Client: The target is an HTH LytTR-type domain-containing protein from Larkinella, with this sequence: MESTLVTHLSGWGNYTRIHYADGKEKVVCRTLKRALAKTPFSHFIRIHRKTAVNPFFVARIRWPANAQAGSARCIIKGSASPGGQSLTVSRRRIALVRRQFDQYHHVADGHS

The starting minibinder is: QIYDVEMIFDLSEPGGSAELYVKTEKGTIKYTLTNLSPKQMKSLMKEHDKLLGGDEFDEDKALKFLDFVAKVAKTLSPKNFKVENLN

Modelled complex:
Amino acid sequence: MESTLVTHLSGWGNYTRIHYADGKEKVVCRTLKRALAKTPFSHFIRIHRKTAVNPFFVARIRWPANAQAGSARCIIKGSASPGGQSLTVSRRRIALVRRQFDQYHHVADGHS
Amino acid sequence: QIYDVEMIFDLSEPGGSAELYVKTEKGTIKYTLTNLSPKQMKSLMKEHDKLLGGDEFDEDKALKFLDFVAKVAKTLSPKNFKVENLN
């Protein structure tokens, strides 16, 4: 199983949904935590309790103007989604996610 | 000896499919089941959760799960069950 066409993962119980760029979905019988522990998803960045993203499919991250403005938004590249798909970065993960994305120069910063 | 079992369901097509990767000391064996009924899909997911949903891998439970998969496979037409040895 390879991750080059996978945009993000979403957890649900003991399973992880694998979301492909073409809109197809598969379900692997592993928790999100276990899926992220090894290849091919070990480089995915967990942005929410139930969501991890492939950093190579992230177009930009929209940070909130301040703590009260809400959560950050992770914008996914997608051929089927006008304006890209928006995924929530949980507020408590914003600082960590920003640090994890420092190594990915293709990701644009933005403010909400 | 078996040290890992991974099951993946493909929900993109009308007939359900499942891929099972069994990692052994001698390599990985891939089992593909296609044209699964919704009932068969649910029973595979439920049995996997029952036997392999825990935090630690248990070879005895994995073997019981493989027995269950074999029972499901026996109900399928030959064209809907494939076994591949991966490197």

Consultant: All structures and binding effects discussed here are computed, not measured.

Client: The first trial makes D10V/L52F in the binder. What happens?

Consultant: The predicted effect is negative. D10 lies against the target's K26, while helix residue L52 has no lasting target contact. The variant cannot be placed reliably. Losing an acid beside a lysine may hurt, but so may the bulkier phenylalanine.

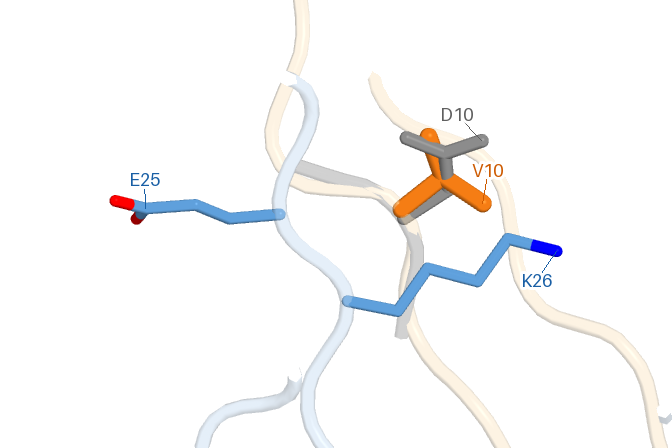
D10V near the target's E25 and K26, with the old side chain gray, the new one orange and target residues blue. In every panel, a dashed line is a polar contact in that particular model; the discussion ignores those that don't recur across predictions.

Client: What about M7A/S12G?

Consultant: Computed binding goes down. M7, in the binder's first strand, touches the target's C29 and forms a backbone hydrogen bond with it. Loop residue S12 meets the target's K24 and hydrogen-bonds to its E25 backbone. With both side chains cut back, no dependable binding arrangement emerges.

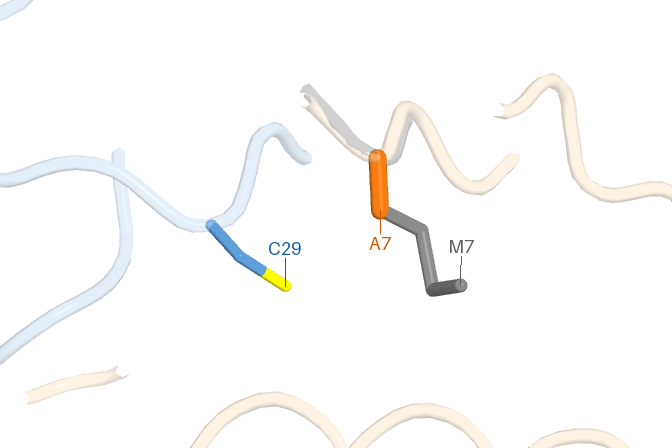
M7A beside the target's C29.

Client: And D4N/D49S?

Consultant: The calculation disfavors it. The binder's D4 forms salt bridges with the target's R30 and K38, and D49, on the helix, hydrogen-bonds to the target's N14. The variant's position is uncertain. Removing acids that face basic and polar groups is a plausible cause, though their shares cannot be separated.

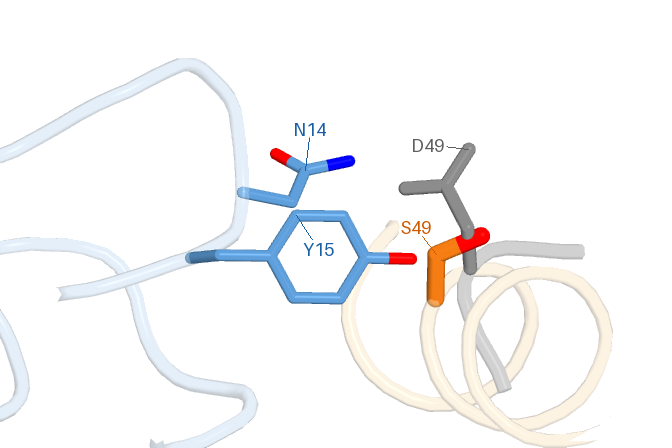
D49S, laid onto the earlier design's pose, with the target's N14 and Y15.

Client: What does M7A do alone?

Consultant: It is predicted to be damaging, again leaving no reliable placement, so this replacement hurts even without S12G. Alanine can still make backbone hydrogen bonds, which suggests that the methionine side chain matters, either against the target's C29 or in supporting the binder's strand.

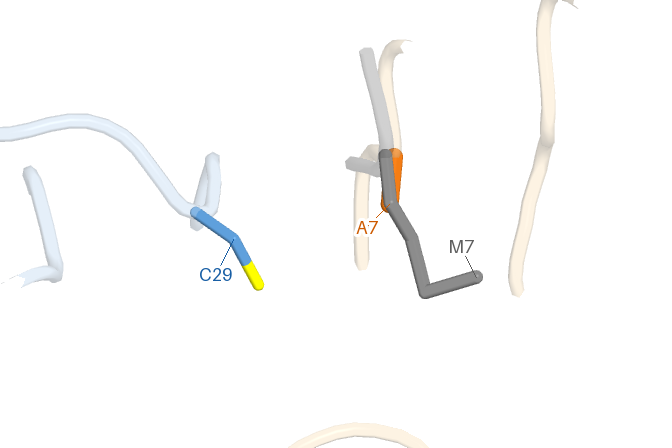
M7A with the target's C29.

Client: How does E6R fare?

Consultant: Computed binding falls. The binder's E6 rests against the target's V28 and R30 and forms a salt bridge with the latter. Arginine would turn that attraction into repulsion, which may be why the variant has no well-defined place on the target.

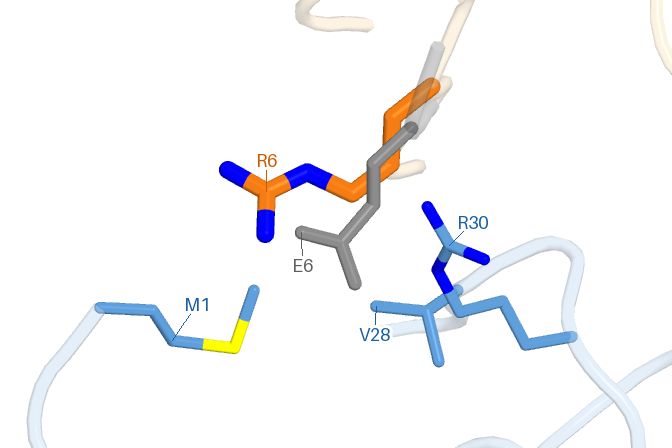
E6R among the target's M1, V28 and R30.

Client: What follows from E56Q?

Consultant: It is predicted to be tolerated, with essentially no change. Neither side chain at this binder loop position keeps contact with the target. A close approach of like charges, binder K23 and target K38, disappears without evident benefit. The parent sequence is still the starting design.

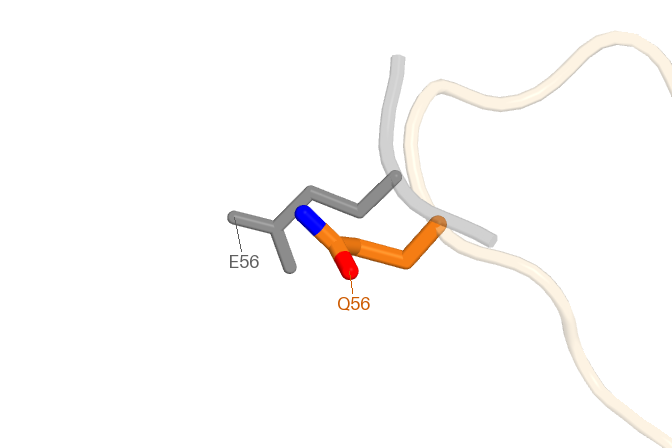
E56Q, with no target residue close enough to draw.

Client: Suppose the replacements are E6R/L11Y.

Consultant: The predicted effect is negative. In the parent sequence, L11 sits just past the first strand, touching the target's V27 and making a backbone hydrogen bond with its E25. The variant cannot be positioned with confidence. E6R already does that alone, so we learn little about tyrosine.

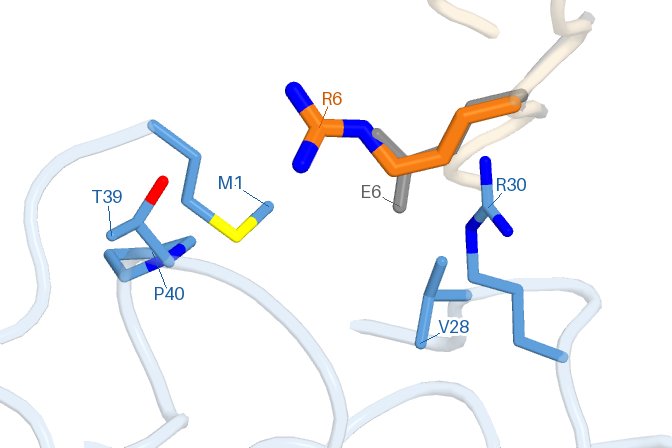
E6R with the target's M1, V28, R30, T39 and P40.

Client: And L11I?

Consultant: Computed binding stays about level. Isoleucine keeps the nonpolar contact with the target's V27, while the backbone bond to its E25 drops out, apparently at little cost. The replacement is not kept.

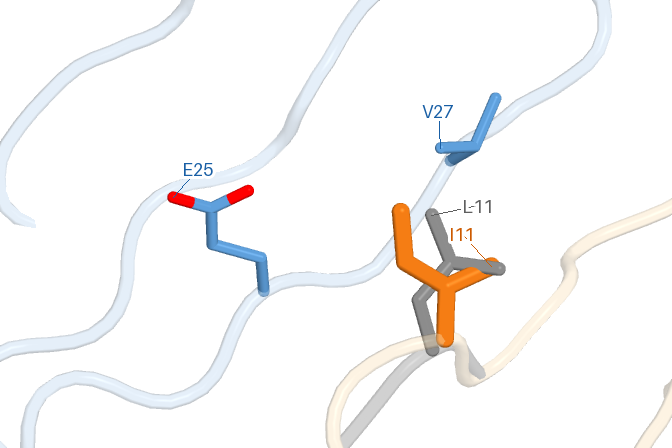
L11I beside the target's E25 and V27.

Client: What is the outcome for I8V/K23E?

Consultant: The calculation strongly favors it, and it becomes the parent sequence. V8 touches the same target residues as isoleucine: M1, K26 and V28. On the second strand, E23 makes no lasting contact but removes a positive charge near the target's K38. Elsewhere, binder E19 gains a salt bridge to target K26, and binder D49 switches its hydrogen bond from target N14 to Y15. Binder M45 loses its contact with target W12 and its hydrogen bond to Y15. Better charge matching may contribute, but losing the K23 repulsion brings no gain in the E56Q trial, and neither replacement can take sole credit.

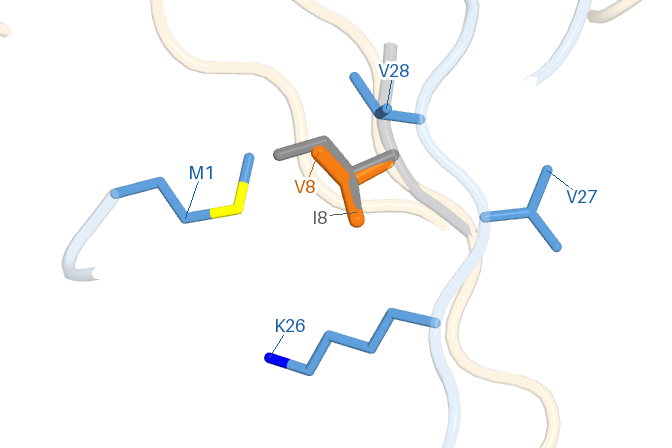
I8V with the target's M1, K26, V27 and V28.

Client: On that parent sequence, what does E6H/L11V do?

Consultant: Computed binding goes down. H6 trades the salt bridge with the target's R30 for a hydrogen bond and leaves its V28, while the shorter V11 only grazes the target's E25 and V27. Binder M7 also loses its side-chain contact with target C29, and binder E19 its salt bridge. Poorer coverage of the target's strand could explain the decline.

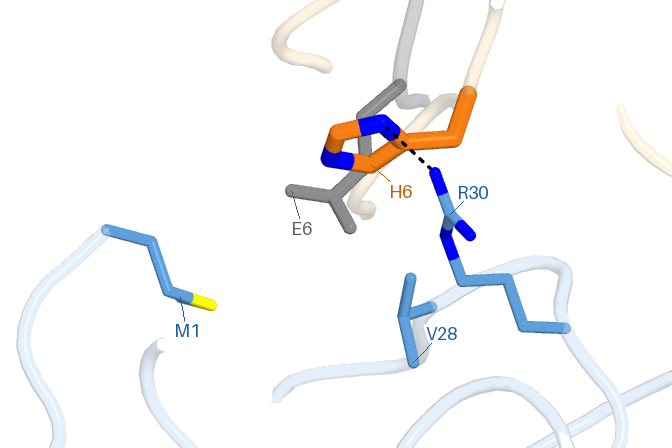
E6H near the target's M1, V28 and R30.

Client: How about M7P/V8I?

Consultant: It is predicted to be severely damaging, with no trustworthy placement. V8I merely restores the starting residue, which reaches the same target residues as valine. Proline is the likelier cause: it lacks the amide hydrogen used in strand pairing, and binder position 7 pairs with the target's C29.

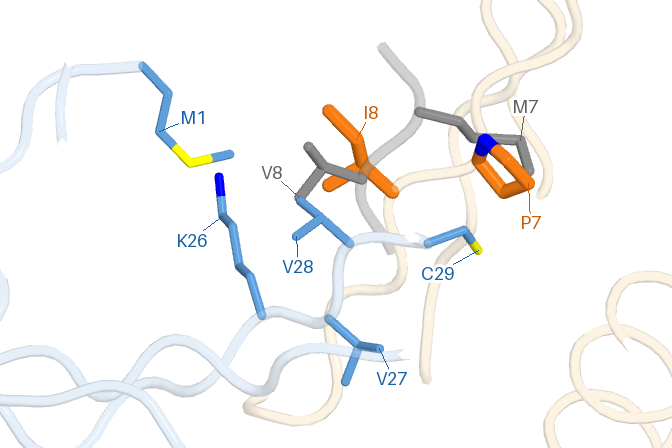
M7P and V8I with the target's M1, K26, V27, V28 and C29.

Client: What comes of E6D/H48Y?

Consultant: The predicted effect is neutral, so the parent sequence stands. D6 loses the target's V28 but forms salt bridges with its R30 and K38. On the helix, Y48 touches the target's C29 as histidine does. Binder S12 loses its hydrogen bond to target E25. Gains and losses may cancel.

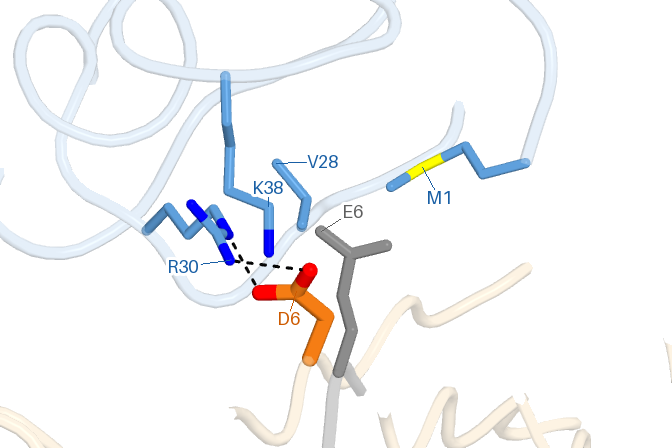
E6D with the target's M1, V28, R30 and K38.

Client: And V5A/L11Y?

Consultant: Computed binding drops sharply, and the variant's location becomes uncertain. In the parent sequence, V5 only brushes the target's R30, and L11 lies against its V27. Alanine might weaken the binder's strand, or tyrosine's hydroxyl might fit poorly; this trial cannot distinguish them.

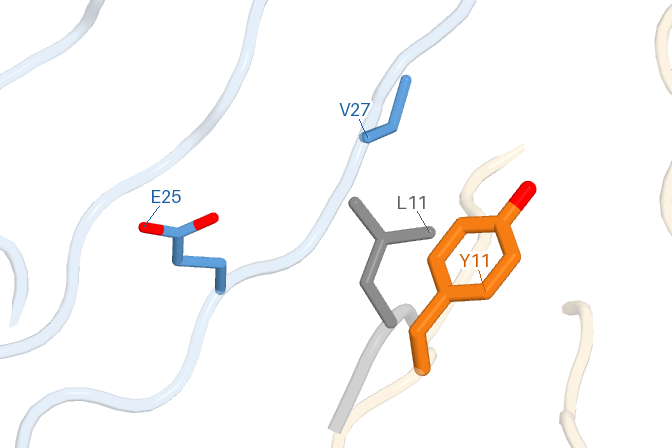
L11Y beside the target's E25 and V27.

Client: What happens with E6L?

Consultant: It is predicted to be advantageous and is carried forward. Leucine gives up the salt bridge with the target's R30, but still lies against R30 and V28 and now reaches the target's M1. Binder S12 loses its contacts with target K24 and E25. The inference is that covering this patch, including arginine's hydrocarbon stem, is worth more than the charge pair.

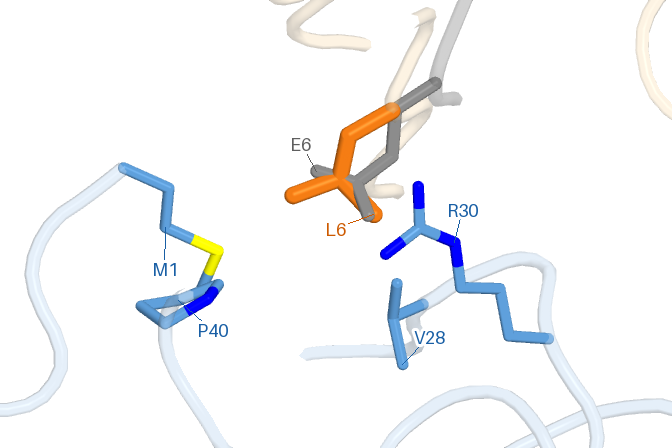
E6L among the target's M1, V28, R30 and P40.

Client: What does V5W do?

Consultant: The calculation disfavors it. Binder position 5 hydrogen-bonds through its backbone to the target's R30 with either residue, so the contacts do not explain the loss. The large ring may sit poorly within the binder itself.

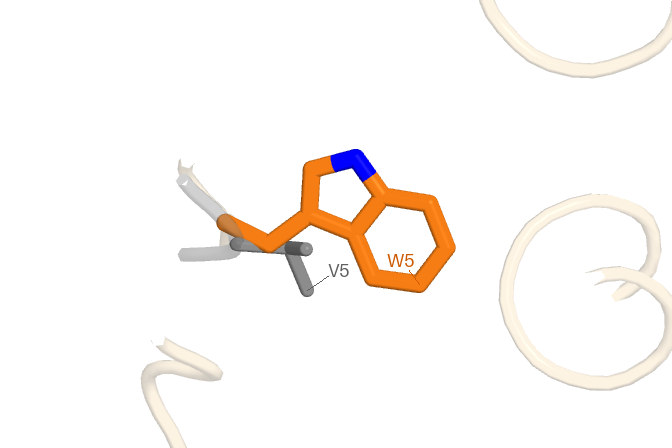
V5W, with no target residue near enough to draw.

Client: How does L6M/H48S turn out?

Consultant: Computed binding goes up, making this the parent sequence. M6 covers the target's M1, V28 and R30 as leucine does, and S48 still touches its C29. Salt bridges appear from binder D4 to target R34 and from binder E23 to target K38, and binder M45 regains its hydrogen bond to target Y15. Meanwhile, binder M7 and F9 lose side-chain contact with target C29, and E19 loses its salt bridge. The interface seems to shift, with neither replacement clearly responsible.

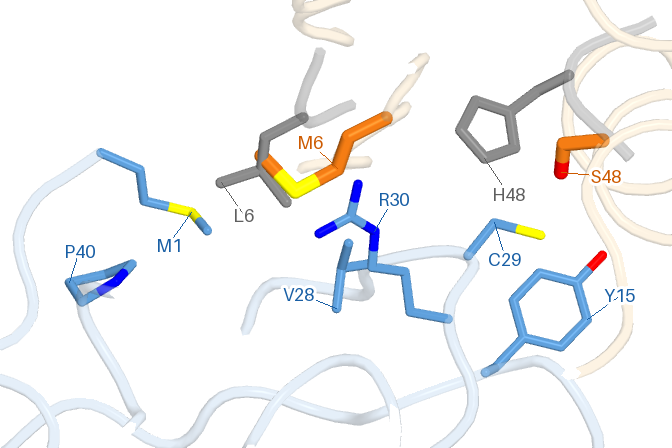
L6M and H48S with the target's M1, Y15, V28, C29, R30 and P40.

Client: What about L11K/E56K?

Consultant: The pair is predicted to be tolerated, with no clear change, and is not kept. K11 gives up leucine's contact with the target's V27, and position 56 only skims the target's R34 with either charge. Both loop positions appear forgiving here.

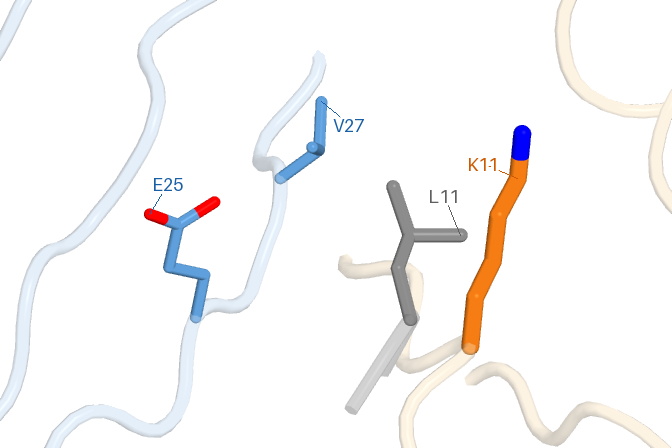
L11K near the target's E25 and V27.

Client: And F9M/L11F/E13I/S48H?

Consultant: The predicted effect is positive, and all four are kept. M9 preserves the backbone bond with the target's V27 while its side chain shifts from V27 to C29. F11 lies against target V27, I13 gives up glutamate's salt bridge with target K24, and the restored H48 touches target C29. Binder M6 now reaches target P40, V5 hydrogen-bonds to target R30, and D4 rests against target K38. The previous parent sequence's new bonds to target R34, K38 and Y15 disappear. Better nonpolar fit may outweigh those losses, but no replacement is isolated.

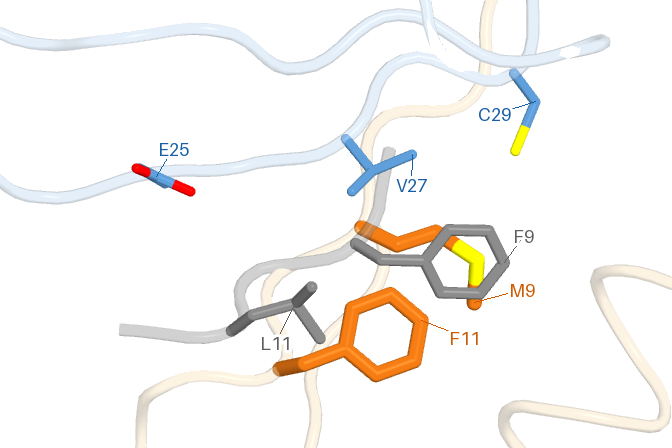
F9M and L11F with the target's E25, V27 and C29.

Client: Which design is best overall?

Consultant: That last variant. It carries E6M/I8V/F9M/L11F/E13I/K23E relative to the start, with far better computed binding and a confidently modelled interface. Its sequence is: QIYDVMMVMDFSIPGGSAELYVETEKGTIKYTLTNLSPKQMKSLMKEHDKLLGGDEFDEDKALKFLDFVAKVAKTLSPKNFKVENLN

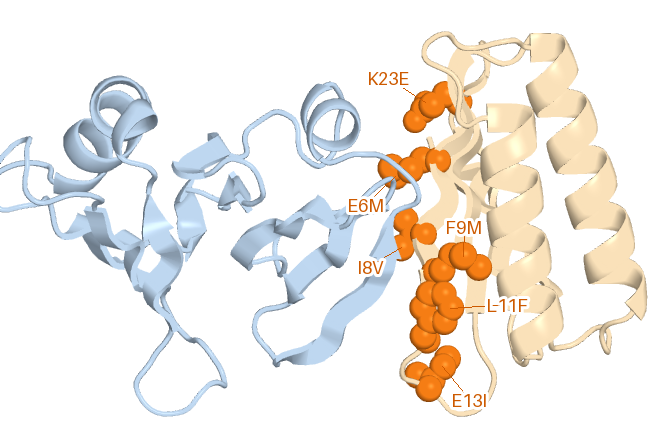
The final complex, with the target pale blue, the binder pale orange and side chains that differ from the start as orange spheres.

Client: What does this target want from a binder?

Consultant: The predictions favor a strand paired along the target's V27 to R30, with backbone hydrogen bonds from binder positions 5, 7 and 9. Its side chains are mostly nonpolar: leucine or methionine at 6 over the target's M1, V28 and R30, methionine at 7 and 9 by its C29, and valine at 8 against its K26 and V28. Phenylalanine at 11 covers the target's V27, though that position accepts some variety.

Acids flank this stretch in the best design, D4 by the target's R30 and K38 and D10 by its K26, although each is only replaced alongside another residue. E23 arrives with V8 in the large predicted gain. On the binder's helix, M45 and D49 meet the target's Y15, and position 48 reaches its C29 with several different side chains. The backbone of binder G54 hydrogen-bonds to the target's R34.

The calculations argue against arginine at 6, alanine at 7 and tryptophan at 5. Proline at 7 and tyrosine at 11 also warrant caution, though both appear only in combinations. A salt bridge need not be preserved at all costs: at position 6, the predictions prefer a nonpolar side chain that fits.